Q: The target is a DUF3562 domain-containing protein from Streptomyces: MPEDSRETAAVREVTERLKSTYAGRRTAQEIEAAVGEAYNHLRDRPVRDFVPVLVERRARRILADLAVTLREGQG

The starting nanobody, numbered sequentially, is: EVQLVESGGGLVQPGRSLTLSCAASGFAVSDNVMGWYRQAPGKQRELVAAIFGLSTSYADSVKGRFTISRDNAKNSIYLQMNSLRPEDTALYYCAALDESRGLLYWGQGTQVTVSS

Folding the sequences together gives this model.
């Protein structure tokens, strides 16, 4: 309950940092989706202390793959 | 076989800086989630900073003042602590996540005391 609120707030901060990092390269919607997917991937992990760094690393990998996918979408 | 050895703690005046070091053996710091925790008397141990790859995270109480970093060649992580306050007084622990077991490895801690 209180820990869930802290965790959720920390993940929101990751989202805001990524919006700043990827300004001009990714939309807010793409960043929010990547963070949501990364966060959902970790939903069953027993140690929660590192969720923000784990979410950020995974979200960055998802966003990197979007760049490759968009370039290959010319068809 | 995993060992974490902290150093760099001490007594400092408010407003001063310290750098904590954590030398790791038995695994590569570059491949693992690592962090600094602290525990003040009568308080629960809390995560202060974490690092994994290029990603870092900080507790709200230390943002803008503390910086976690990694030196892969020395297999070490660091905590640069600037603008220290009496509230930062605590035993500081280096920690590493064993992802396969869902457990943390801990060092023995290094004491940081911030006092006039």
């Amino acid at each position: 309950m209180p820990e869930d609120s802290r965790e959720t707030a920390a993940v929101r901060e990751v989202t805001e940092r990524l919006k700043s990092t990827y300004a001009g390269r990714r939309t807010a919607q793409e960043i929010e989706a990547a963070v949501g997917e990364a966060y959902n991937h970790l939903r069953d992990r027993p140690v929660r202390d590192f969720v923000p760094v784990l979410v950020e690393r995974r979200a960055r990998r998802i966003l990197a793959d979007l760049a490759v996918t968009l370039r290959e979408g010319q068809g | 076989e995993v060992q974490l050895v902290e150093s760099g703690g001490g007594l400092v005046q408010p407003g001063r800086s310290l750098t904590l070091s954590c030398a790791a053996s038995g695994f590569a710091v570059s491949d693992n989630v690592m962090g600094w925790y602290r525990q003040a008397p009568g308080k629960q141990r809390e995560l202060v900073a974490a690092i994994f790859g290029l990603s870092t995270s900080y507790a709200d109480s230390v943002k803008g003042r503390f910086t976690i970093s990694r030196d892969n060649a020395k297999n070490s992580i660091y905590l640069q602590m600037n603008s220290l306050r009496p509230e930062d007084t605590a035993l500081y622990y280096c920690a590493a996540l064993d992802e396969s077991r869902g457990l943390l490895y801990w060092g023995q801690g290094t004491q940081v005391t911030v006092s006039s």

All structures and outcomes here are computed predictions, with no experimental check.

What comes of changing the binder's phenylalanine 52 to glutamate, serine 55 to threonine and serine 57 to aspartate?

A: Predicted binding is weaker, so the starting design remains the baseline. In CDR2, Phe52 originally rests against the target's Val53, Leu54 and Arg57, while the binder's Ser55 hydrogen-bonds to the Arg57 backbone. The mutant cannot be placed reliably. Putting acids beside a hydrophobic patch may be responsible.

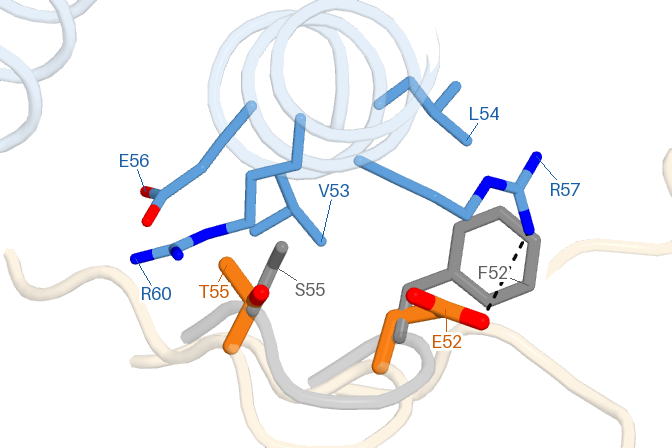
Serine 55 to threonine and phenylalanine 52 to glutamate, with old side chains gray, new ones orange, and target residues including Val53 and Arg57 blue. Only one of the repeated predictions is pictured each time, with dashes for its possible hydrogen bonds; the text follows the consensus of the predictions, so the two can differ.

Q: What about serine 57 to histidine alone?

A: This is predicted to be helpful and becomes the baseline. Serine only grazes the target's Pro52 and Val53, whereas histidine packs against Pro52. Ring-to-ring contact plausibly outweighs the loss of packing between binder Leu47 and target Phe50.

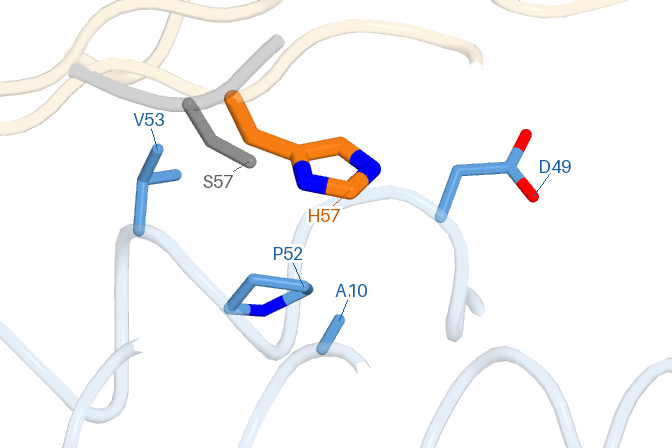
Serine 57 to histidine, beside target Pro52 and Val53.

Q: And alanine 50 to leucine, also in CDR2?

A: The mutant is far less likely to bind, by the model, and is dropped. Alanine sits against the target's Phe50 and Val53, and with leucine no convincing arrangement emerges. The spot probably suits a small side chain.

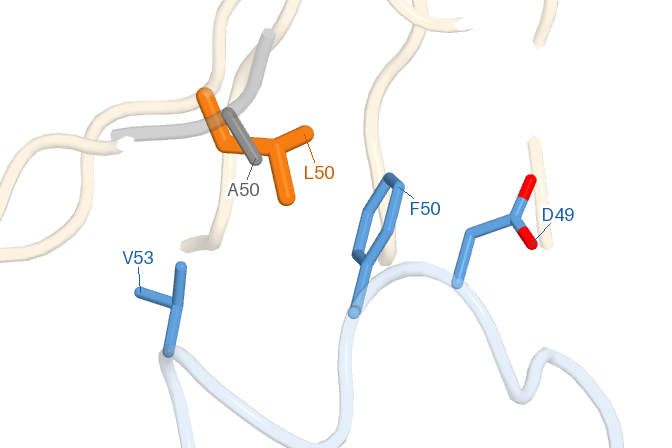
Alanine 50 to leucine, near target Phe50 and Val53.

Q: How do histidine 57 to tryptophan, glutamate 99 to aspartate and glycine 102 to arginine fare?

A: Together they are predicted to be harmful, so the baseline stands. Tryptophan keeps the contact with target Pro52. In CDR3, Asp99 gains a salt bridge to target Arg45, but the binder's Arg102 brings positive charge near that same arginine. Repulsion could explain the setback, although no mutation is isolated.

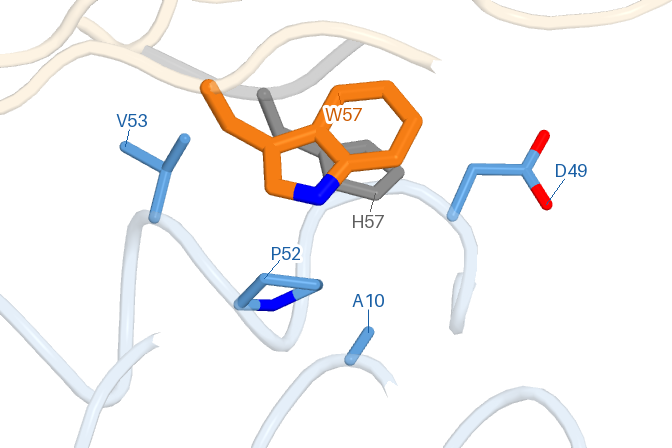
Histidine 57 to tryptophan, next to target Pro52 and Val53.

Q: What happens with serine 55 to lysine, threonine 56 to tyrosine and leucine 97 to aspartate?

A: Predicted binding weakens, and none is kept. In the baseline, Ser55 lies against target Val53 and Glu56, and CDR3's Leu97 against target Val47 and Phe50. The mutant's placement is uncertain, perhaps because aspartate would bury a charge on those last two hydrophobic residues.

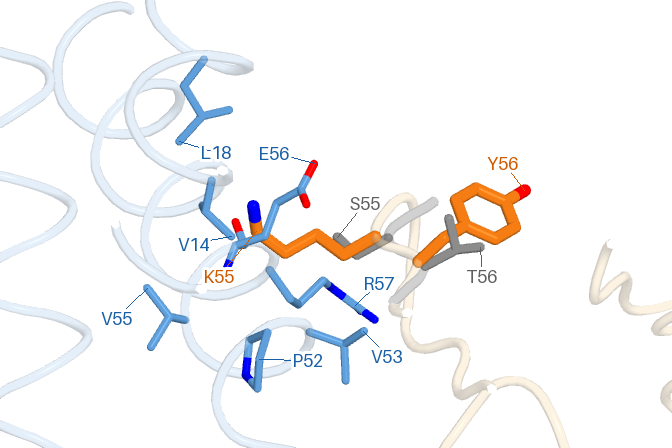
Serine 55 to lysine and threonine 56 to tyrosine, overlaid on the earlier pose near target Val53 and Glu56.

Q: What about leucine 97 to tyrosine with glutamate 99 to aspartate?

A: Predicted binding is much stronger, and both join the baseline. Tyrosine keeps leucine's contacts with target Val47 and Phe50, possibly with a better aromatic fit. Where glutamate only brushes target Arg45 and Leu54, the shorter aspartate packs against both and forms a salt bridge with the arginine. Binder Val33 also reaches target Val53. Either mutation could contribute.

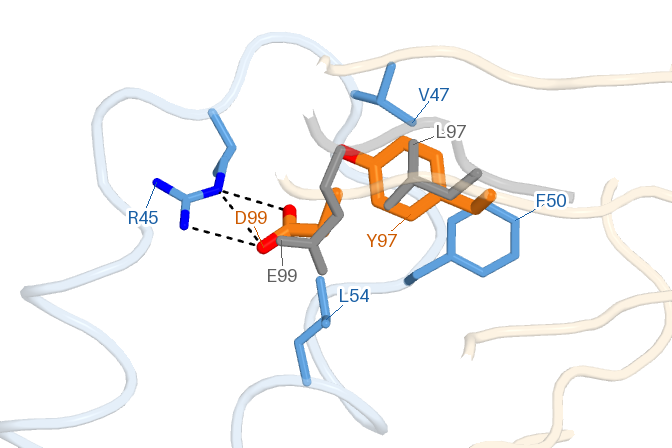
Leucine 97 to tyrosine and glutamate 99 to aspartate, with target Arg45, Val47, Phe50 and Leu54.

Q: And threonine 56 to isoleucine?

A: It is predicted to be harmless but brings no gain, so threonine stays. Both versions of this CDR2 residue merely skim the target's Arg17 and Val53, which suggests that extra hydrophobic surface has little to engage.

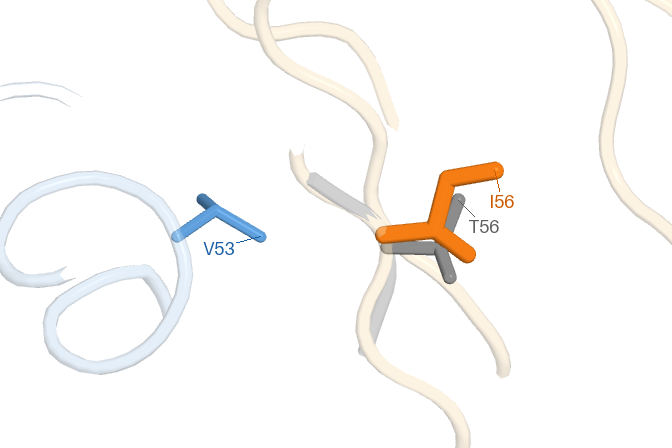
Threonine 56 to isoleucine, near target Val53.

Q: What does tyrosine 97 to methionine do?

A: By the model, binding becomes far less likely, so tyrosine stays. Methionine still touches target Val47 and Phe50, but binder Asp99 stops packing against target Arg45 and Leu54, and binder Val33 loses target Val53. The rigid ring may support neighboring contacts in a way that a flexible chain cannot.

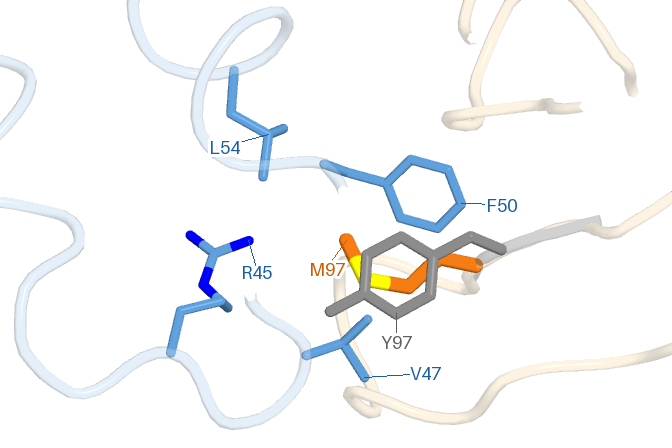
Tyrosine 97 to methionine, beside target Val47 and Phe50.

Q: How about alanine 50 to tyrosine?

A: The mutation is predicted to be harmful and is left out. Tyrosine retains the contacts with target Phe50 and Val53, and CDR3 gains some, including a hydrogen bond from Tyr97 to target Arg45. However, binder Ser55 loses target Val53 and Glu56, and binder His57 loses target Pro52. The bulk seems to lever CDR2 away.

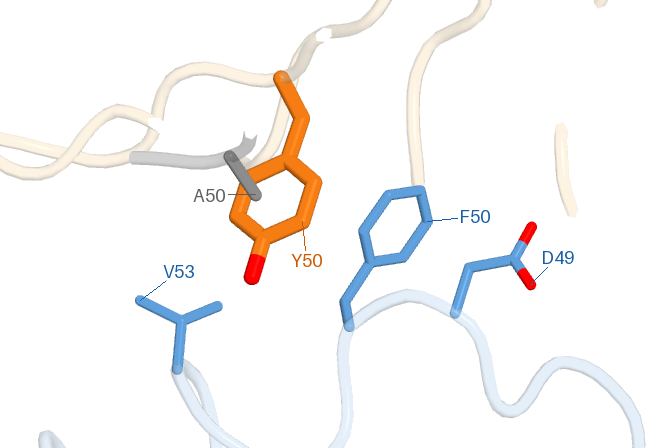
Alanine 50 to tyrosine, with target Asp49, Phe50 and Val53.

Q: What follows from valine 33 to leucine, histidine 57 to glutamate and aspartate 99 to glutamate?

A: Predicted binding is much weaker, leaving the baseline unchanged. CDR1's Val33 normally nestles against target Phe50, Val53 and Leu54, while the histidine and aspartate engage target Pro52 and Arg45, respectively. No dependable complex emerges for the mutant, so crowding by leucine and loss of the histidine ring are only possible causes.

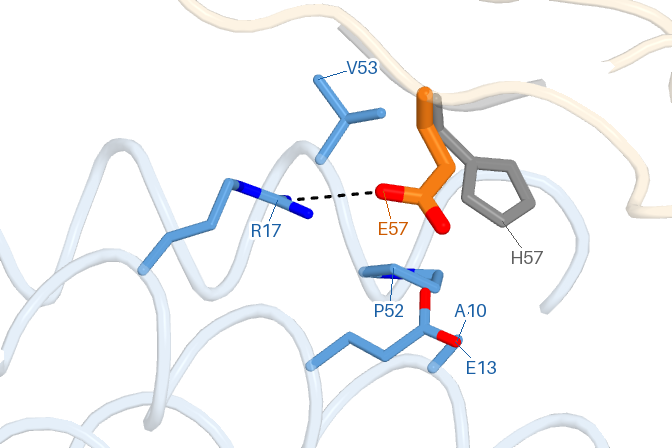
Histidine 57 to glutamate, near target Glu13, Arg17 and Pro52.

Q: And serine 55 to asparagine, threonine 56 to leucine and tyrosine 97 to tryptophan?

A: This set is predicted to be very harmful and is discarded. The serine's contacts with target Val53 and Glu56, and the tyrosine's with target Val47 and Phe50, give way to an uncertain pose. Tryptophan may be too bulky despite being aromatic, though the CDR2 mutations could also matter.

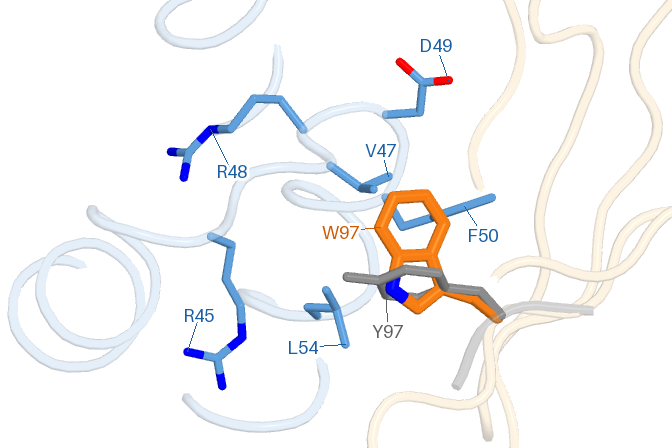
Tyrosine 97 to tryptophan, overlaid on the earlier pose beside target Val47 and Phe50.

Q: What about serine 55 to alanine, aspartate 99 to glutamate and glycine 102 to aspartate?

A: Predicted binding is about the same, so the baseline holds. Alanine and glutamate preserve their predecessors' contacts. Unlike glycine, the new aspartate forms a salt bridge with target Arg45 and packs against target Pro46, and binder Leu54 now meets target Arg60. The contacts do not explain why these additions bring no benefit.

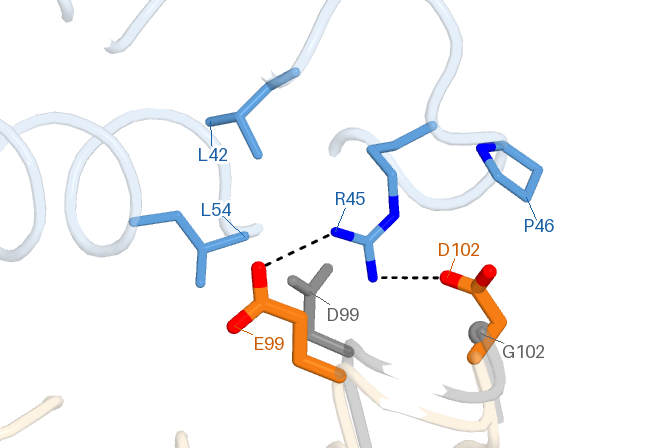
Aspartate 99 to glutamate and glycine 102 to aspartate, around target Arg45 and Pro46.

Q: How do phenylalanine 52 to alanine and glycine 53 to glutamate fare?

A: The model makes this mutant less likely to bind, and it is set aside. Glutamate packs against target Arg57, which glycine hardly reaches, and forms a salt bridge with target Arg61. But alanine gives up the ring's contact with target Leu54, and binder Val33 loses target Val53. The lost hydrophobic packing apparently matters more.

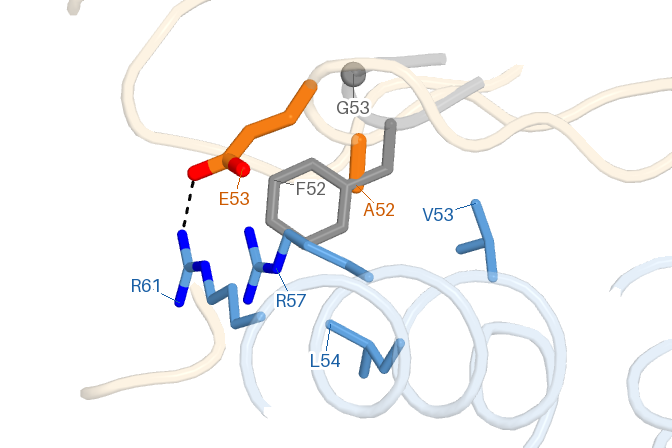
Phenylalanine 52 to alanine and glycine 53 to glutamate, with target Leu54, Arg57 and Arg61.

Q: What comes of asparagine 32 to leucine, serine 55 to alanine and leucine 103 to lysine?

A: Predicted binding is stronger, and all three enter the baseline. Alanine rests on target Val53 and Glu56 as serine does, and binder Leu54 gains packing against target Arg60. Binder positions 32 in CDR1 and 103 in CDR3 make no consistent target contact before or after. The same alanine and added contact appear in an earlier neutral mutant, so the cause remains unclear.

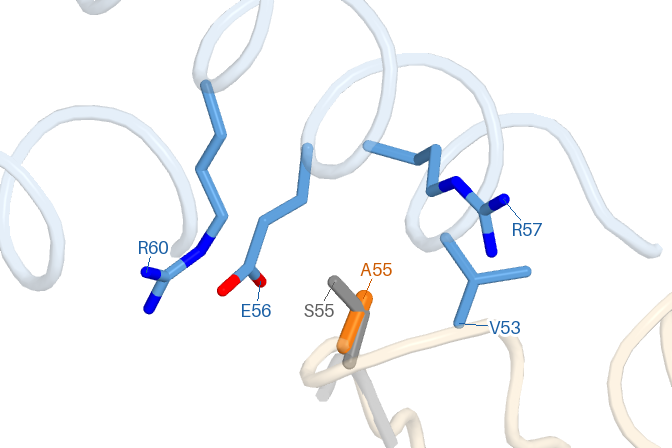
Serine 55 to alanine, near target Val53, Glu56 and Arg60.

Q: And serine 30 to lysine with phenylalanine 52 to methionine?

A: The pair is predicted to be harmless, with no advantage, and is not adopted. Lysine in CDR1 loses serine's faint contact with target Arg57. Methionine keeps the ring's contact with that arginine but not with target Val53 or Leu54. Why this loss is tolerated is not evident from the contacts.

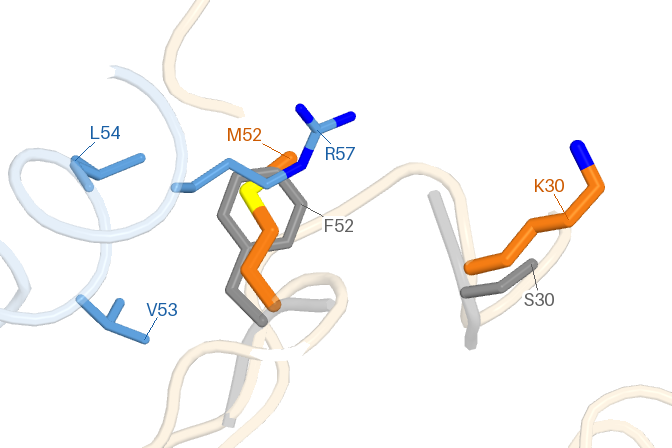
Phenylalanine 52 to methionine and serine 30 to lysine, with target Val53, Leu54 and Arg57.

Q: What about serine 30 to tryptophan, alanine 50 to tryptophan and leucine 54 to lysine?

A: Predicted binding is far weaker, so none carries forward. Binder Trp30, like serine, only grazes target Arg57, and lysine loses leucine's contact with target Arg60. Binder Trp50 still meets target Phe50 and Val53, but the binder's Val33 and Ala55 lose Val53, and its Leu47 loses Phe50. Crowding at position 50 is again a plausible contributor.

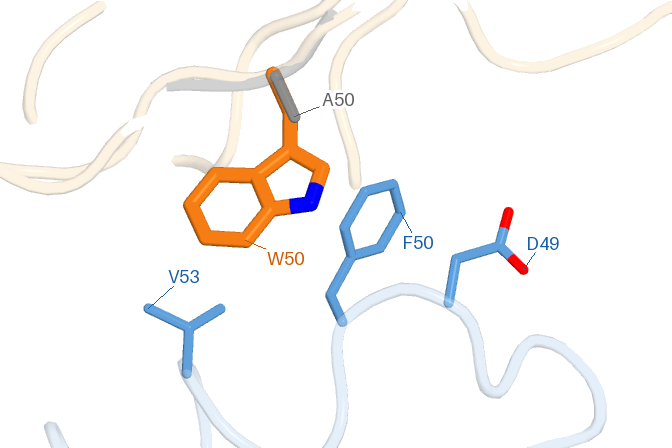
Alanine 50 to tryptophan near target Phe50 and Val53, with the old binder overlaid on the new pose.

Q: What does aspartate 99 to tryptophan do?

A: It is predicted to be harmful, so aspartate stays. Tryptophan keeps the packing against target Arg45 and Leu54, adds target His41 and Leu42, and makes a backbone hydrogen bond with Arg45. The salt bridge disappears, however, suggesting that charge pairing is worth more here than broader contact.

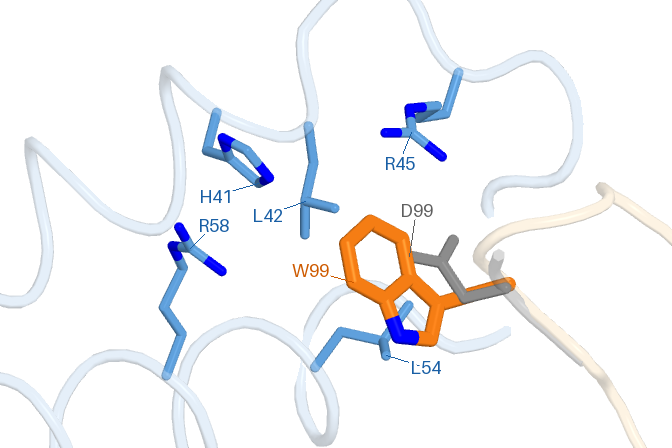
Aspartate 99 to tryptophan, among target His41, Leu42, Arg45 and Leu54.

Q: And phenylalanine 52 to aspartate, alanine 55 to aspartate and tyrosine 97 to lysine?

A: This mutant is much less likely to bind, by the model, and the baseline is retained. The original residues cover a largely hydrophobic surface that includes target Val47, Phe50, Val53 and Leu54, and the mutant finds no reliable placement. Burying charges probably costs too much, and binder Asp55 may also repel target Glu56.

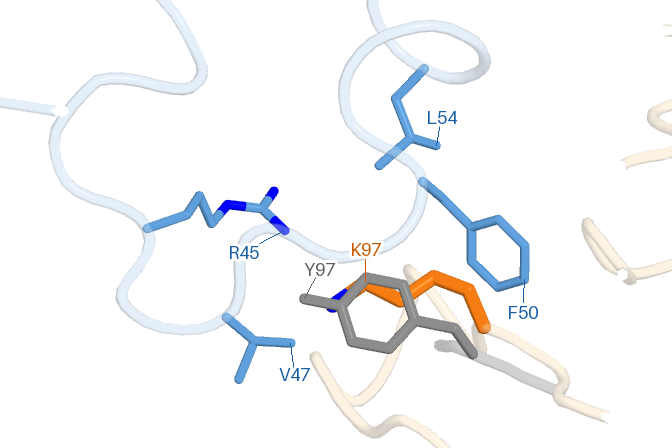
Tyrosine 97 to lysine, near target Arg45, Val47 and Phe50.

Q: Which design comes out best overall?

A: It carries asparagine 32 to leucine, serine 55 to alanine, serine 57 to histidine, leucine 97 to tyrosine, glutamate 99 to aspartate and leucine 103 to lysine. Its predicted binding is far stronger than the starting design's, and its interface is modelled with confidence.

Its sequence is: EVQLVESGGGLVQPGRSLTLSCAASGFAVSDLVMGWYRQAPGKQRELVAAIFGLATHYADSVKGRFTISRDNAKNSIYLQMNSLRPEDTALYYCAAYDDSRGKLYWGQGTQVTVSS

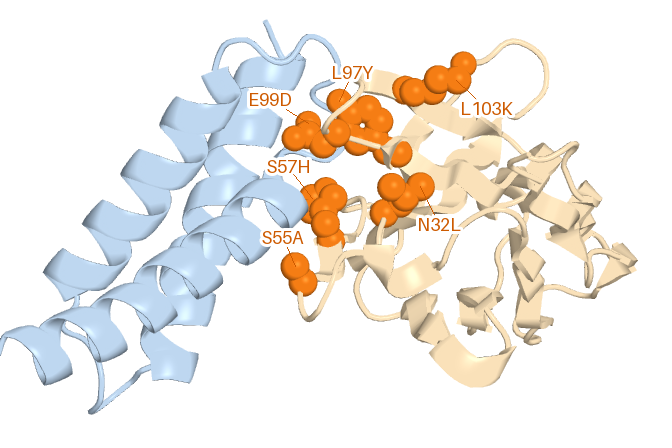
The whole final complex, with the target pale blue, the binder pale orange and side chains that differ from the start as orange spheres.

Q: What does this target want from a binder?

A: The predictions favor close hydrophobic packing over the target's Val47, Phe50, Val53 and Leu54. The binder supplies this with tyrosine at 97, a small alanine at 50 and a sizable nonpolar residue at 52, either phenylalanine or perhaps methionine. Its Val33, Leu47 and Leu104 add support, as does Tyr37, which also hydrogen-bonds to target Asp49.

Around that patch, they favor histidine at binder position 57 against target Pro52, a small residue at 55, and an acid at 99 to pair with target Arg45. They argue against enlarging binder position 50, replacing its Tyr97 or trading the acid at 99 for bulk. On the less direct evidence of combined mutations, they also disfavor charges on the hydrophobic patch and positive charge beside target Arg45.